# Design review: a nanobody against an Asgard glutaredoxin family protein

## The starting interface

The target was a glutaredoxin family protein from the Asgard group, possibly a single domain of it.

Target sequence: MHENLDFVKEDGEKNPCDIQVYALSTCGFCKRGLDFLRNNKITFRYIYVDQLKPDQRMKIKRDLRDKFEERLGFPFVVIDGGDKVLVGFTENKWKVAFLEA

Starting nanobody (VHH): QVQLQESGGGLVQAGGSLRLSCKASGISSRLLQVTWYRQAPGKERELVALIDRGGITDTVDSVKGRFTISRDNVQNTVYLEMNNLKPEDTAVYYCNAVGFDDFLAYWGQGTQVTVSS

Folding the sequences together gives this model.
């Protein structure tokens, strides 16, 4: 959010909102969340935080905690530049956020 | 920096119960989120249950109502209570945890659960 990170963009058929996913490459919650977006053909961008350099990981941890208090977990989804966040994958919450809007 | 140790596996008759534990140790061993996986012979490792830092949980449909995940943040331990066990629950159970301080994923060595018919 403060640096130019190398987010990977995946284009889908739907673009309900601006979706940034902070994920871990070895996280089952993250895989389910990314697959949910893919299977529902939703446009999003993501980054694997665990593949960043240690300094960048700690900066992201601090920046997300400072902006959204102690609601940090993965996947961490920032919607419309920070207007809303989703923490963790909960299928019902993600359906409401991305399919019923 | 985080070391995970599973325990509580064993041999049990169908309909029985087991409680698995996943204990974290090491420097900065606070856990952000924890997931139990299992792997049966000849199959891919699959998700079983999840718990996040705030205590929100999820379980896969095949074990819903039978398995419960919980955590004790004082002891850095996560539990999987397994009830009404079936032969198809036979697998090596692994815990996977994300370190609160480093955002890295850690795996335990696994604990065998065998359910006899």
């Amino acid at each position: 959010m403060h640096e130019n990170l190398d987010f990977v963009k995946e284009d889908g058929e739907k673009n309900p909102c601006d979706i940034q996913v902070y994920a871990l490459s070895t996280c089952g919650f993250c895989k389910r969340g990314l697959d949910f977006l893919r299977n529902n053909k939703i446009t999003f961008r993501y980054i694997y935080v665990d593949q960043l350099k240690p300094d960048q990981r700690m900066k992201i941890k601090r920046d997300l905690r400072d902006k959204f208090e102690e609601r940090l977990g993965f996947p961490f989804v920032v919607i419309d530049g920070g207007d809303k966040v989703l923490v963790g994958f909960t299928e019902n919450k993600w359906k409401v956020a991305f399919l019923e809007a | 920096q985080v070391q995970l140790q599973e325990s509580g596996g064993g041999l049990v008759q169908a309909g029985g119960s087991l409680r698995l534990s996943c204990k974290a140790s090491g420097i900065s061993s606070r856990l952000l989120q924890v997931t139990w996986y299992r792997q049966a012979p000849g199959k891919e490792r699959e998700l079983v249950a999840l718990i996040d830092r705030g205590g929100i949980t999820d379980t896969v449909d095949s074990v819903k109502g039978r398995f419960t995940i919980s955590r004790d943040n004082v002891q850095n331990t996560v539990y999987l209570e397994m009830n009404n066990l079936k032969p198809e629950d036979t697998a090596v159970y692994y815990c996977n945890a994300v370190g609160f301080d480093d955002f890295l994923a850690y795996w335990g060595q696994g604990t065998q659960v065998t359910v006899s018919s």

All structures and binding effects described here were computed, and none was measured in an experiment. Residues are numbered sequentially along each chain, without an antibody numbering scheme.

In the starting model, CDR1 residues L32 and Q33 lay against target F74. Framework residues Y37 and L47 met target G28, while in CDR2, L50 touched target F29 and D58 formed a salt bridge with target R32. CDR3 spread across target L24, T26, R57, K61 and F74. Each round edited the parent sequence, meaning the best design up to that point.

## The loops around target G28 and F29

Round 1 changed L to Q at position 50, and we'd expect binding on par with the parent sequence's. Glutamine touched target F29 as leucine had, so this pose apparently tolerated a polar side chain there. The edit was not kept.

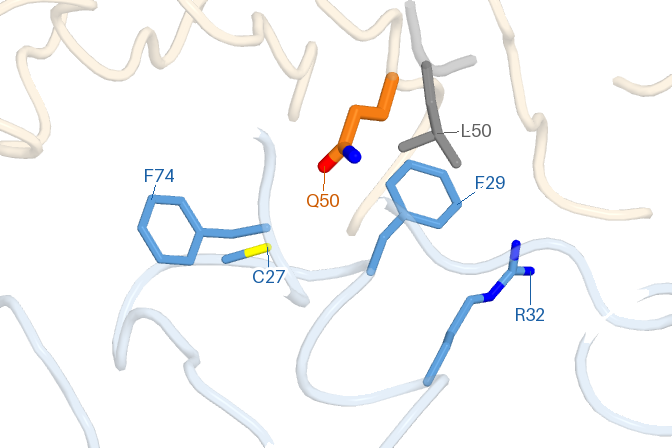
L to Q at position 50 near target C27, F29, R32 and F74, with the old side chain gray, the new one orange and target residues blue. Throughout, dashed lines are the polar contacts of just the one model drawn; only those that persist from model to model count as bonds in the text.

Round 2 combined L to V at position 50 with D to N at position 102, and the predicted interaction was weakened. L50 had touched target F29, and D102 had made a backbone hydrogen bond to target R57. The variant could not be placed reliably, which left the cause open. Both edits were dropped.

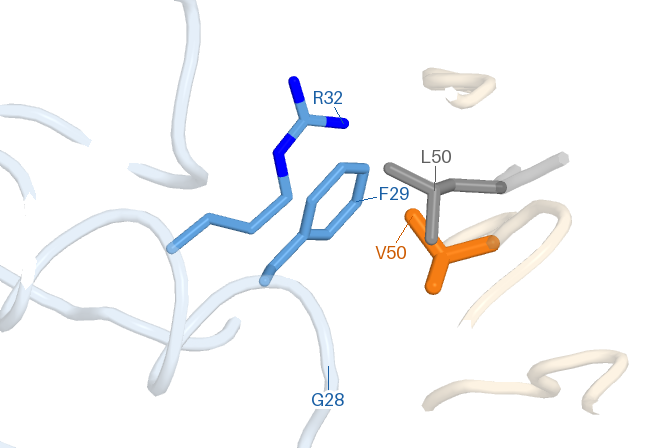
L to V at position 50, with target G28, F29 and R32.

Following round 3, Q to E at position 33 and F to Q at position 100, the binder was predicted to bind far more strongly. Q33 had hydrogen-bonded to the backbone of target F74, whereas E33 lay against target C27 and F29 and hydrogen-bonded to the backbone of G28 and F29. Those two residues begin a helix, where exposed backbone NH groups generally suit a carboxylate.

Q100 lost the backbone hydrogen bond to target K61 and only grazed it and R65. Binder R53 and I56 gained contacts with target R71 and F29 respectively, while binder V98 loosened from target L24. The helix contact was a plausible source of the gain, though neither edit was tested alone. Both entered the parent sequence.

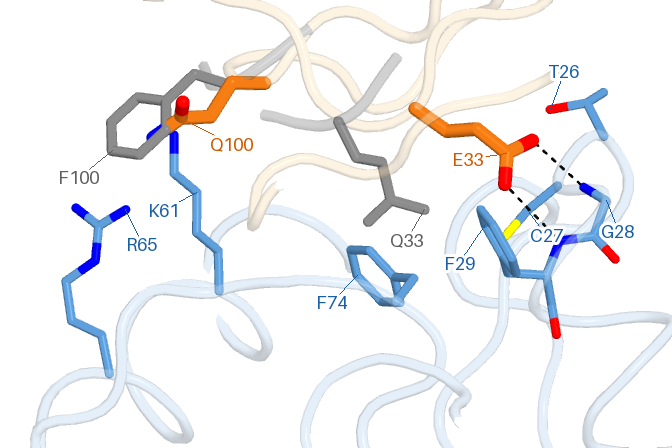
Q to E at position 33 and F to Q at position 100, with target C27, G28, F29, K61, R65 and F74.

## CDR2 between target F29 and R71

Round 4 changed D to L at position 52, and predicted affinity declined steeply. D52 had rested against target F29, and the leucine variant had no dependable pose. A hydrophobic residue might seem the better neighbour for an aromatic ring, but the aspartate's size or polarity may have mattered to the loop's fit. D52 stayed.

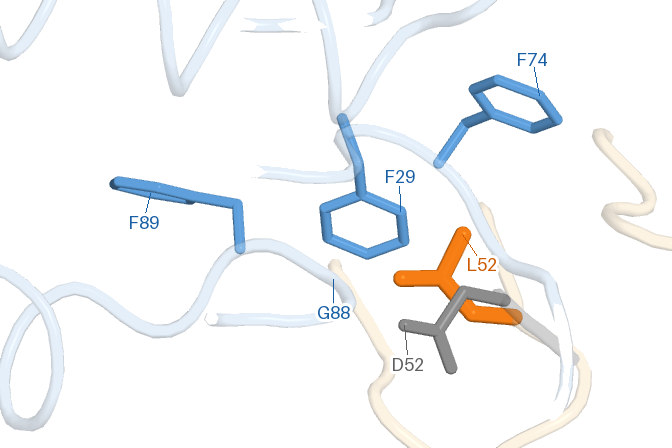
D to L at position 52, laid onto the earlier design's pose, with target F29, F74, G88 and F89.

Round 5 changed L to W at position 50, D to W at position 52 and R to L at position 53, and estimated affinity was far below the parent sequence's. Binder L50 and D52 had both met target F29, and binder R53 had reached target R71 and L72. No convincing complex emerged. Two tryptophans may have crowded F29, but the three edits could not be separated, and all were discarded.

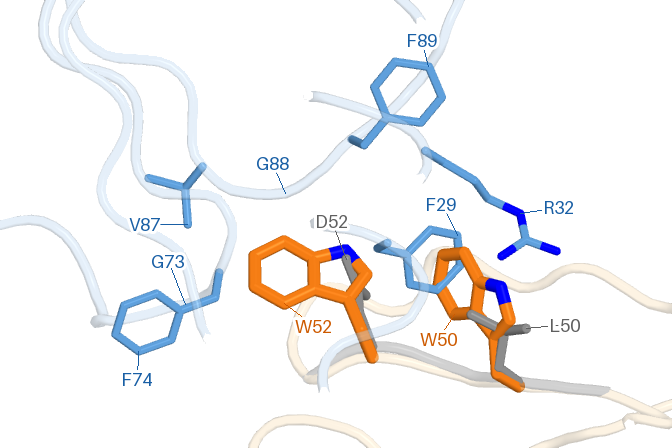
L to W at position 50 and D to W at position 52, laid onto the earlier design's pose, with target F29, R32, F74 and G88.

By the model's reckoning, round 6, R to Y at position 53, gave a stronger binder. The arginine had hydrogen-bonded to the backbone of target L72 but had placed a positive charge beside target R71. Tyrosine gave up that backbone bond, kept the contact with R71 and hydrogen-bonded to it. Replacing a repulsion with a polar aromatic contact probably explained the gain, and Y53 was carried forward.

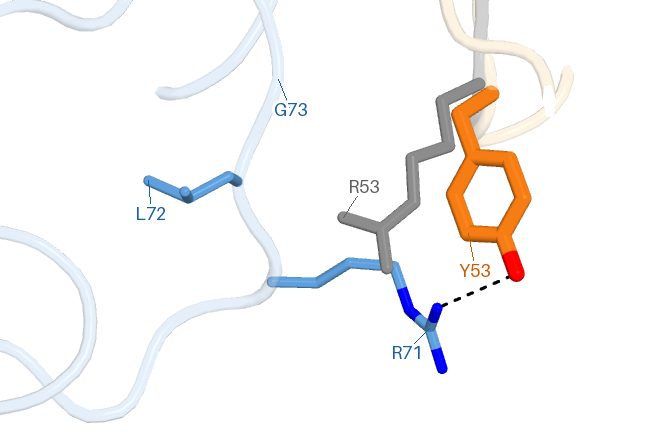
R to Y at position 53, with target R71, L72 and G73.

Round 7 again changed L to Q at position 50, and this time we'd expect far weaker binding. Both side chains touched target G28 and F29. Binder I56 lost target T90 and binder D58 gained contact with target R32, small changes for so large a drop. Since the same edit had been neutral in round 1, the newer interface may have depended more on a nonpolar residue here. L50 remained.

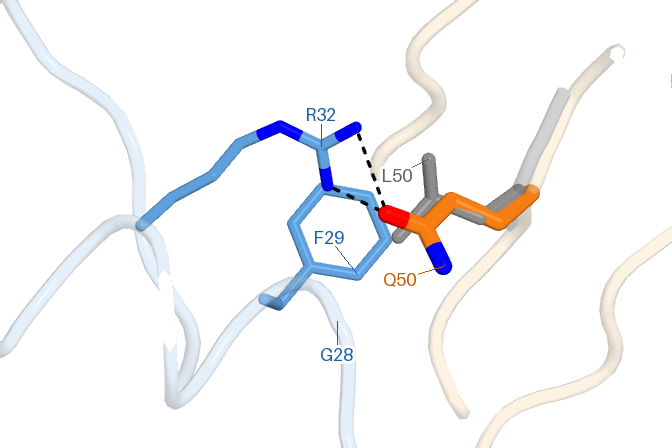
L to Q at position 50, with target G28, F29 and R32.

## CDR3 and the surface around target L24

Round 8 paired E to Q at position 33 with V to I at position 98, and the modelled interaction was weakened. Glutamine kept the glutamate's contacts, and isoleucine settled against target L24 and C27, where valine had only brushed L24 and T26. Binder D101 gained a backbone hydrogen bond to target K61, while binder I56 lost target T90. Losing the negative charge at the helix start was a possible cause. Neither edit was retained.

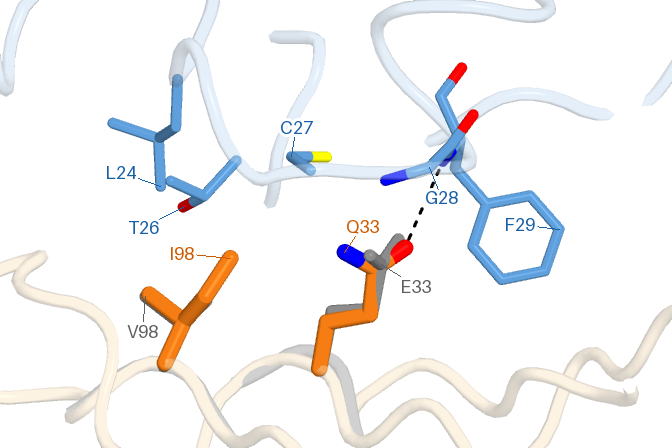
E to Q at position 33 and V to I at position 98, with target L24, T26, C27, G28 and F29.

Following round 9, F to L at position 103, the binder was expected to bind about as strongly as before. Leucine kept target L24 and F74 and traded V49 and K61 for R57. Binder D101 and L104 picked up target K61 and R57 respectively. An aromatic ring therefore seemed dispensable on this partly hydrophobic patch, but with no gain, F103 stayed.

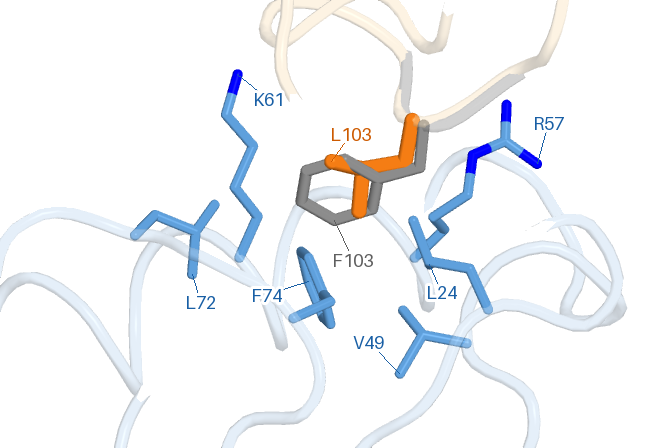
F to L at position 103, with target L24, V49, R57, K61 and F74.

Round 10 changed N to Q at position 96, D to P at position 102 and F to Y at position 103, and predicted affinity declined. Q96 and Y103 added hydrogen bonds to target T26, Y103 added another to target K61, and binder D101 formed a salt bridge with target R57. However, proline lost the backbone bond to that arginine, binder L32 left target F74, and binder I56 left target F29 and T90. The polar gains may not have repaid those losses, and the edits were set aside.

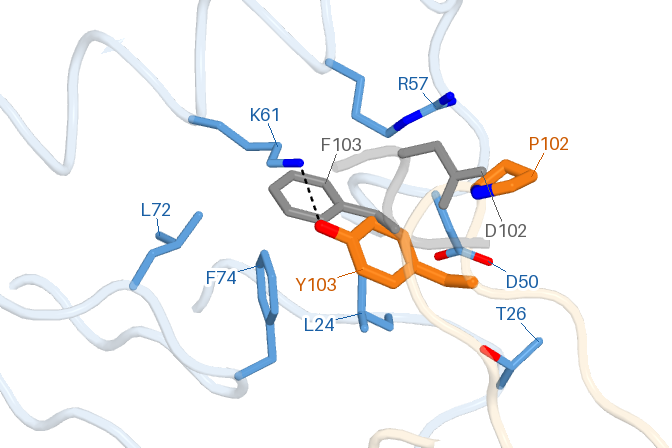
F to Y at position 103 and D to P at position 102, with target L24, T26, D50, R57, K61 and F74.

## Contacts near target R32, R71 and F74

Round 11 changed G to D at position 54, D to K at position 58 and V to I at position 98, and estimated affinity was higher than the parent sequence's. D54 formed a salt bridge with target R71, where glycine had made no lasting contact. I98 fitted against target L24, T26 and C27. K58 lay along target F29 and R32 but replaced a salt bridge to R32 with a like-charge pairing. The first and last edits may have outweighed a cost at position 58, although none was isolated. All three were kept.

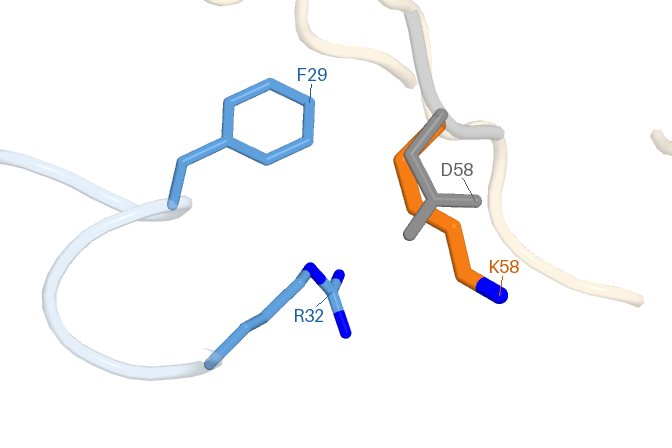
D to K at position 58, with target F29 and R32.

By the model's reckoning, round 12, I to L at position 51, gave a weaker binder. Both residues only skimmed target F29, so the contacts did not explain the result. I51 was retained.

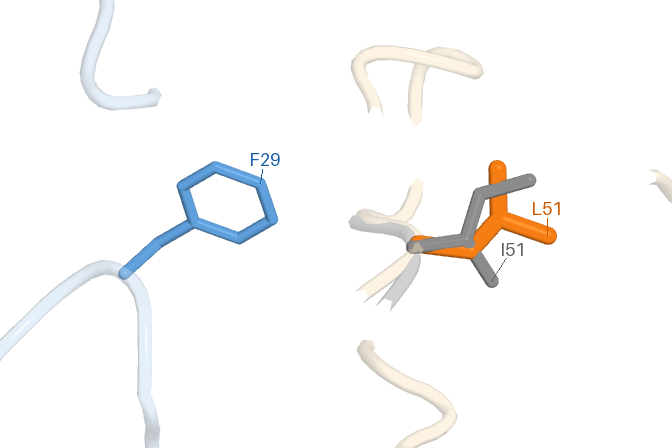
I to L at position 51, with target F29.

For round 13, L to I at position 32 and K to W at position 58, we'd expect weaker binding than the parent sequence's. I32 still met target F74. W58 still met target F29 and R32, and it removed the like-charge pairing. With the same partners in place, a poorer shape fit at either position was only a guess. Neither edit was adopted.

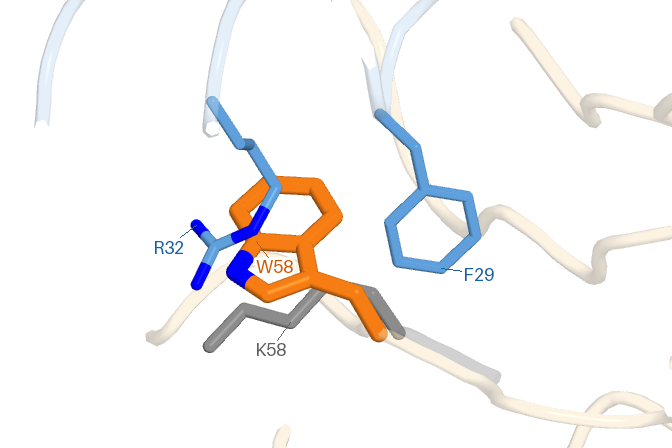
K to W at position 58, with target F29 and R32.

## Position 33 and the surrounding loops

Round 14 changed E to I at position 33, D to W at position 102 and A to Y at position 105, and the computed interaction was greatly weakened. No trustworthy pose was found. Isoleucine's side chain could not reproduce the glutamate's hydrogen bonds, and the large aromatics may have crowded the spots where D102 met target R57 and A105 met target T26. The parent sequence stood.

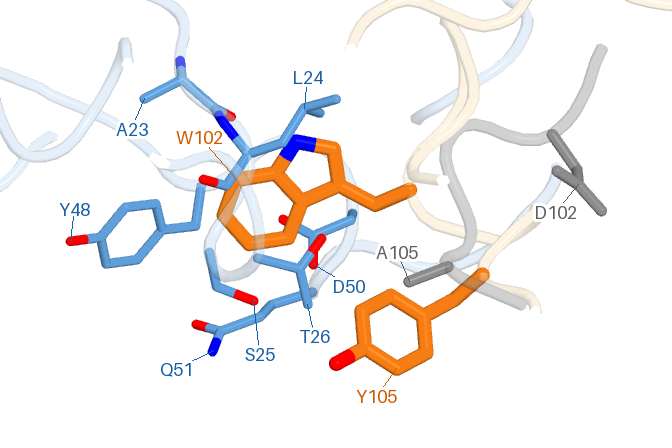
D to W at position 102 and A to Y at position 105, laid onto the earlier design's pose, with target L24, T26, Y48 and D50.

Following round 15, E to S at position 33, L to R at position 50 and D to E at position 102, the binder was predicted to bind far more weakly. Its placement was again uncertain. Serine may have been too short to reach the target's helix start, and arginine would have put a positive charge where leucine had covered target G28 and F29. The effect of lengthening D102 was unknown, and nothing was kept.

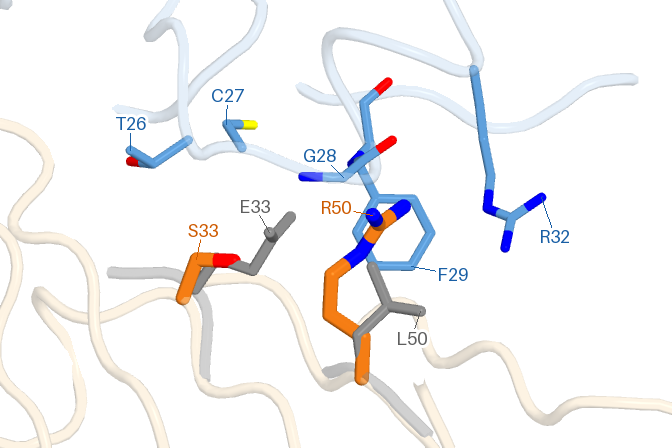
E to S at position 33 and L to R at position 50, laid onto the earlier design's pose, with target C27, G28, F29 and R32.

Round 16 changed R to G at position 30, E to Q at position 33 and Y to L at position 53, and predicted affinity fell sharply. Glycine removed a like charge near target R71, but Q33 lost the helix hydrogen bonds, and L53 lost the tyrosine's contacts with target R71, G73 and V87. The pose shifted: framework Y37 and L47 met target G28, while binder L50 left G28 and binder D52 and I56 left F29. Losing both contact points at once probably unseated CDR2. These edits were discarded.

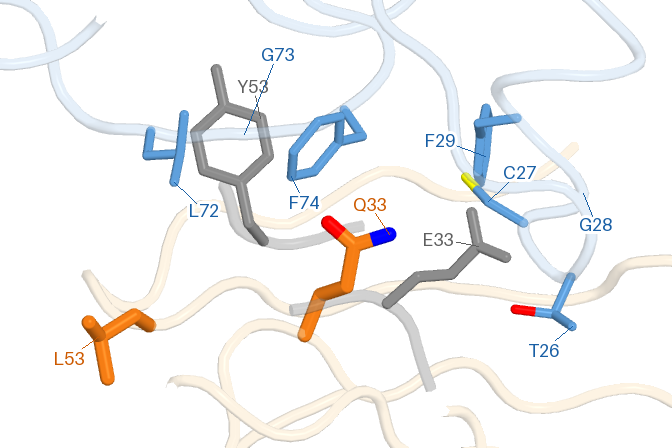
E to Q at position 33 and Y to L at position 53, with target C27, G28, F29, G73 and F74.

## The final complex

The best design was that of round 11, which differed from the start by E33, Y53, D54, K58, I98 and Q100. It was predicted to bind far more strongly than the starting nanobody, with a confidently modelled interface.

Final sequence: QVQLQESGGGLVQAGGSLRLSCKASGISSRLLEVTWYRQAPGKERELVALIDYDGITKTVDSVKGRFTISRDNVQNTVYLEMNNLKPEDTAVYYCNAIGQDDFLAYWGQGTQVTVSS

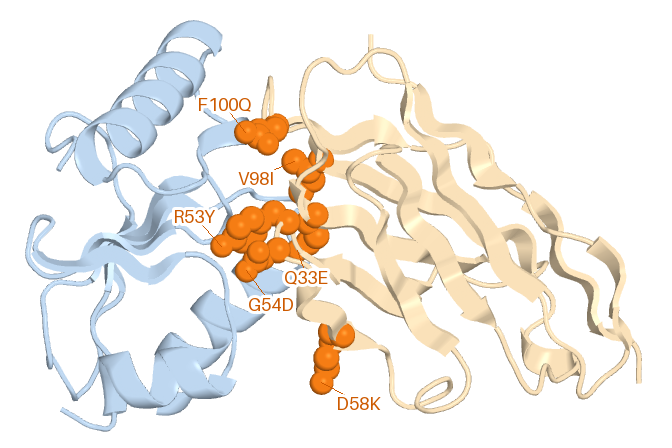
The whole final complex, with the target pale blue, the binder pale orange and the side chains that differ from the start as orange spheres.

## What this target wants from a binder

The predictions favored glutamate at binder position 33, facing the backbone of target G28 and F29. Every variant that replaced it was predicted to bind more weakly, although each carried other edits too. Around target F29, they favored the binder's L50, I51 and D52, with I56 also in contact. Near target R71, they preferred tyrosine to arginine at position 53, and an acid at position 54 belonged to an improved combination.

In CDR3, the favored design placed a hydrophobic residue at position 103 against target L24 and F74, with phenylalanine and leucine about equal. It also had I98 beside target L24 and C27, and D102 bonded to target R57. I98, K58 and Q100 were never tested alone, so their individual value remained uncertain.

The predictions argued against leucine at position 52, glutamine at position 50 in the later interface, and combinations that brought bulky aromatics into positions 50, 52, 102 or 105. Extra hydrogen bonds or the removal of a like charge did not ensure a predicted gain, particularly when the binder also lost contact with target F29.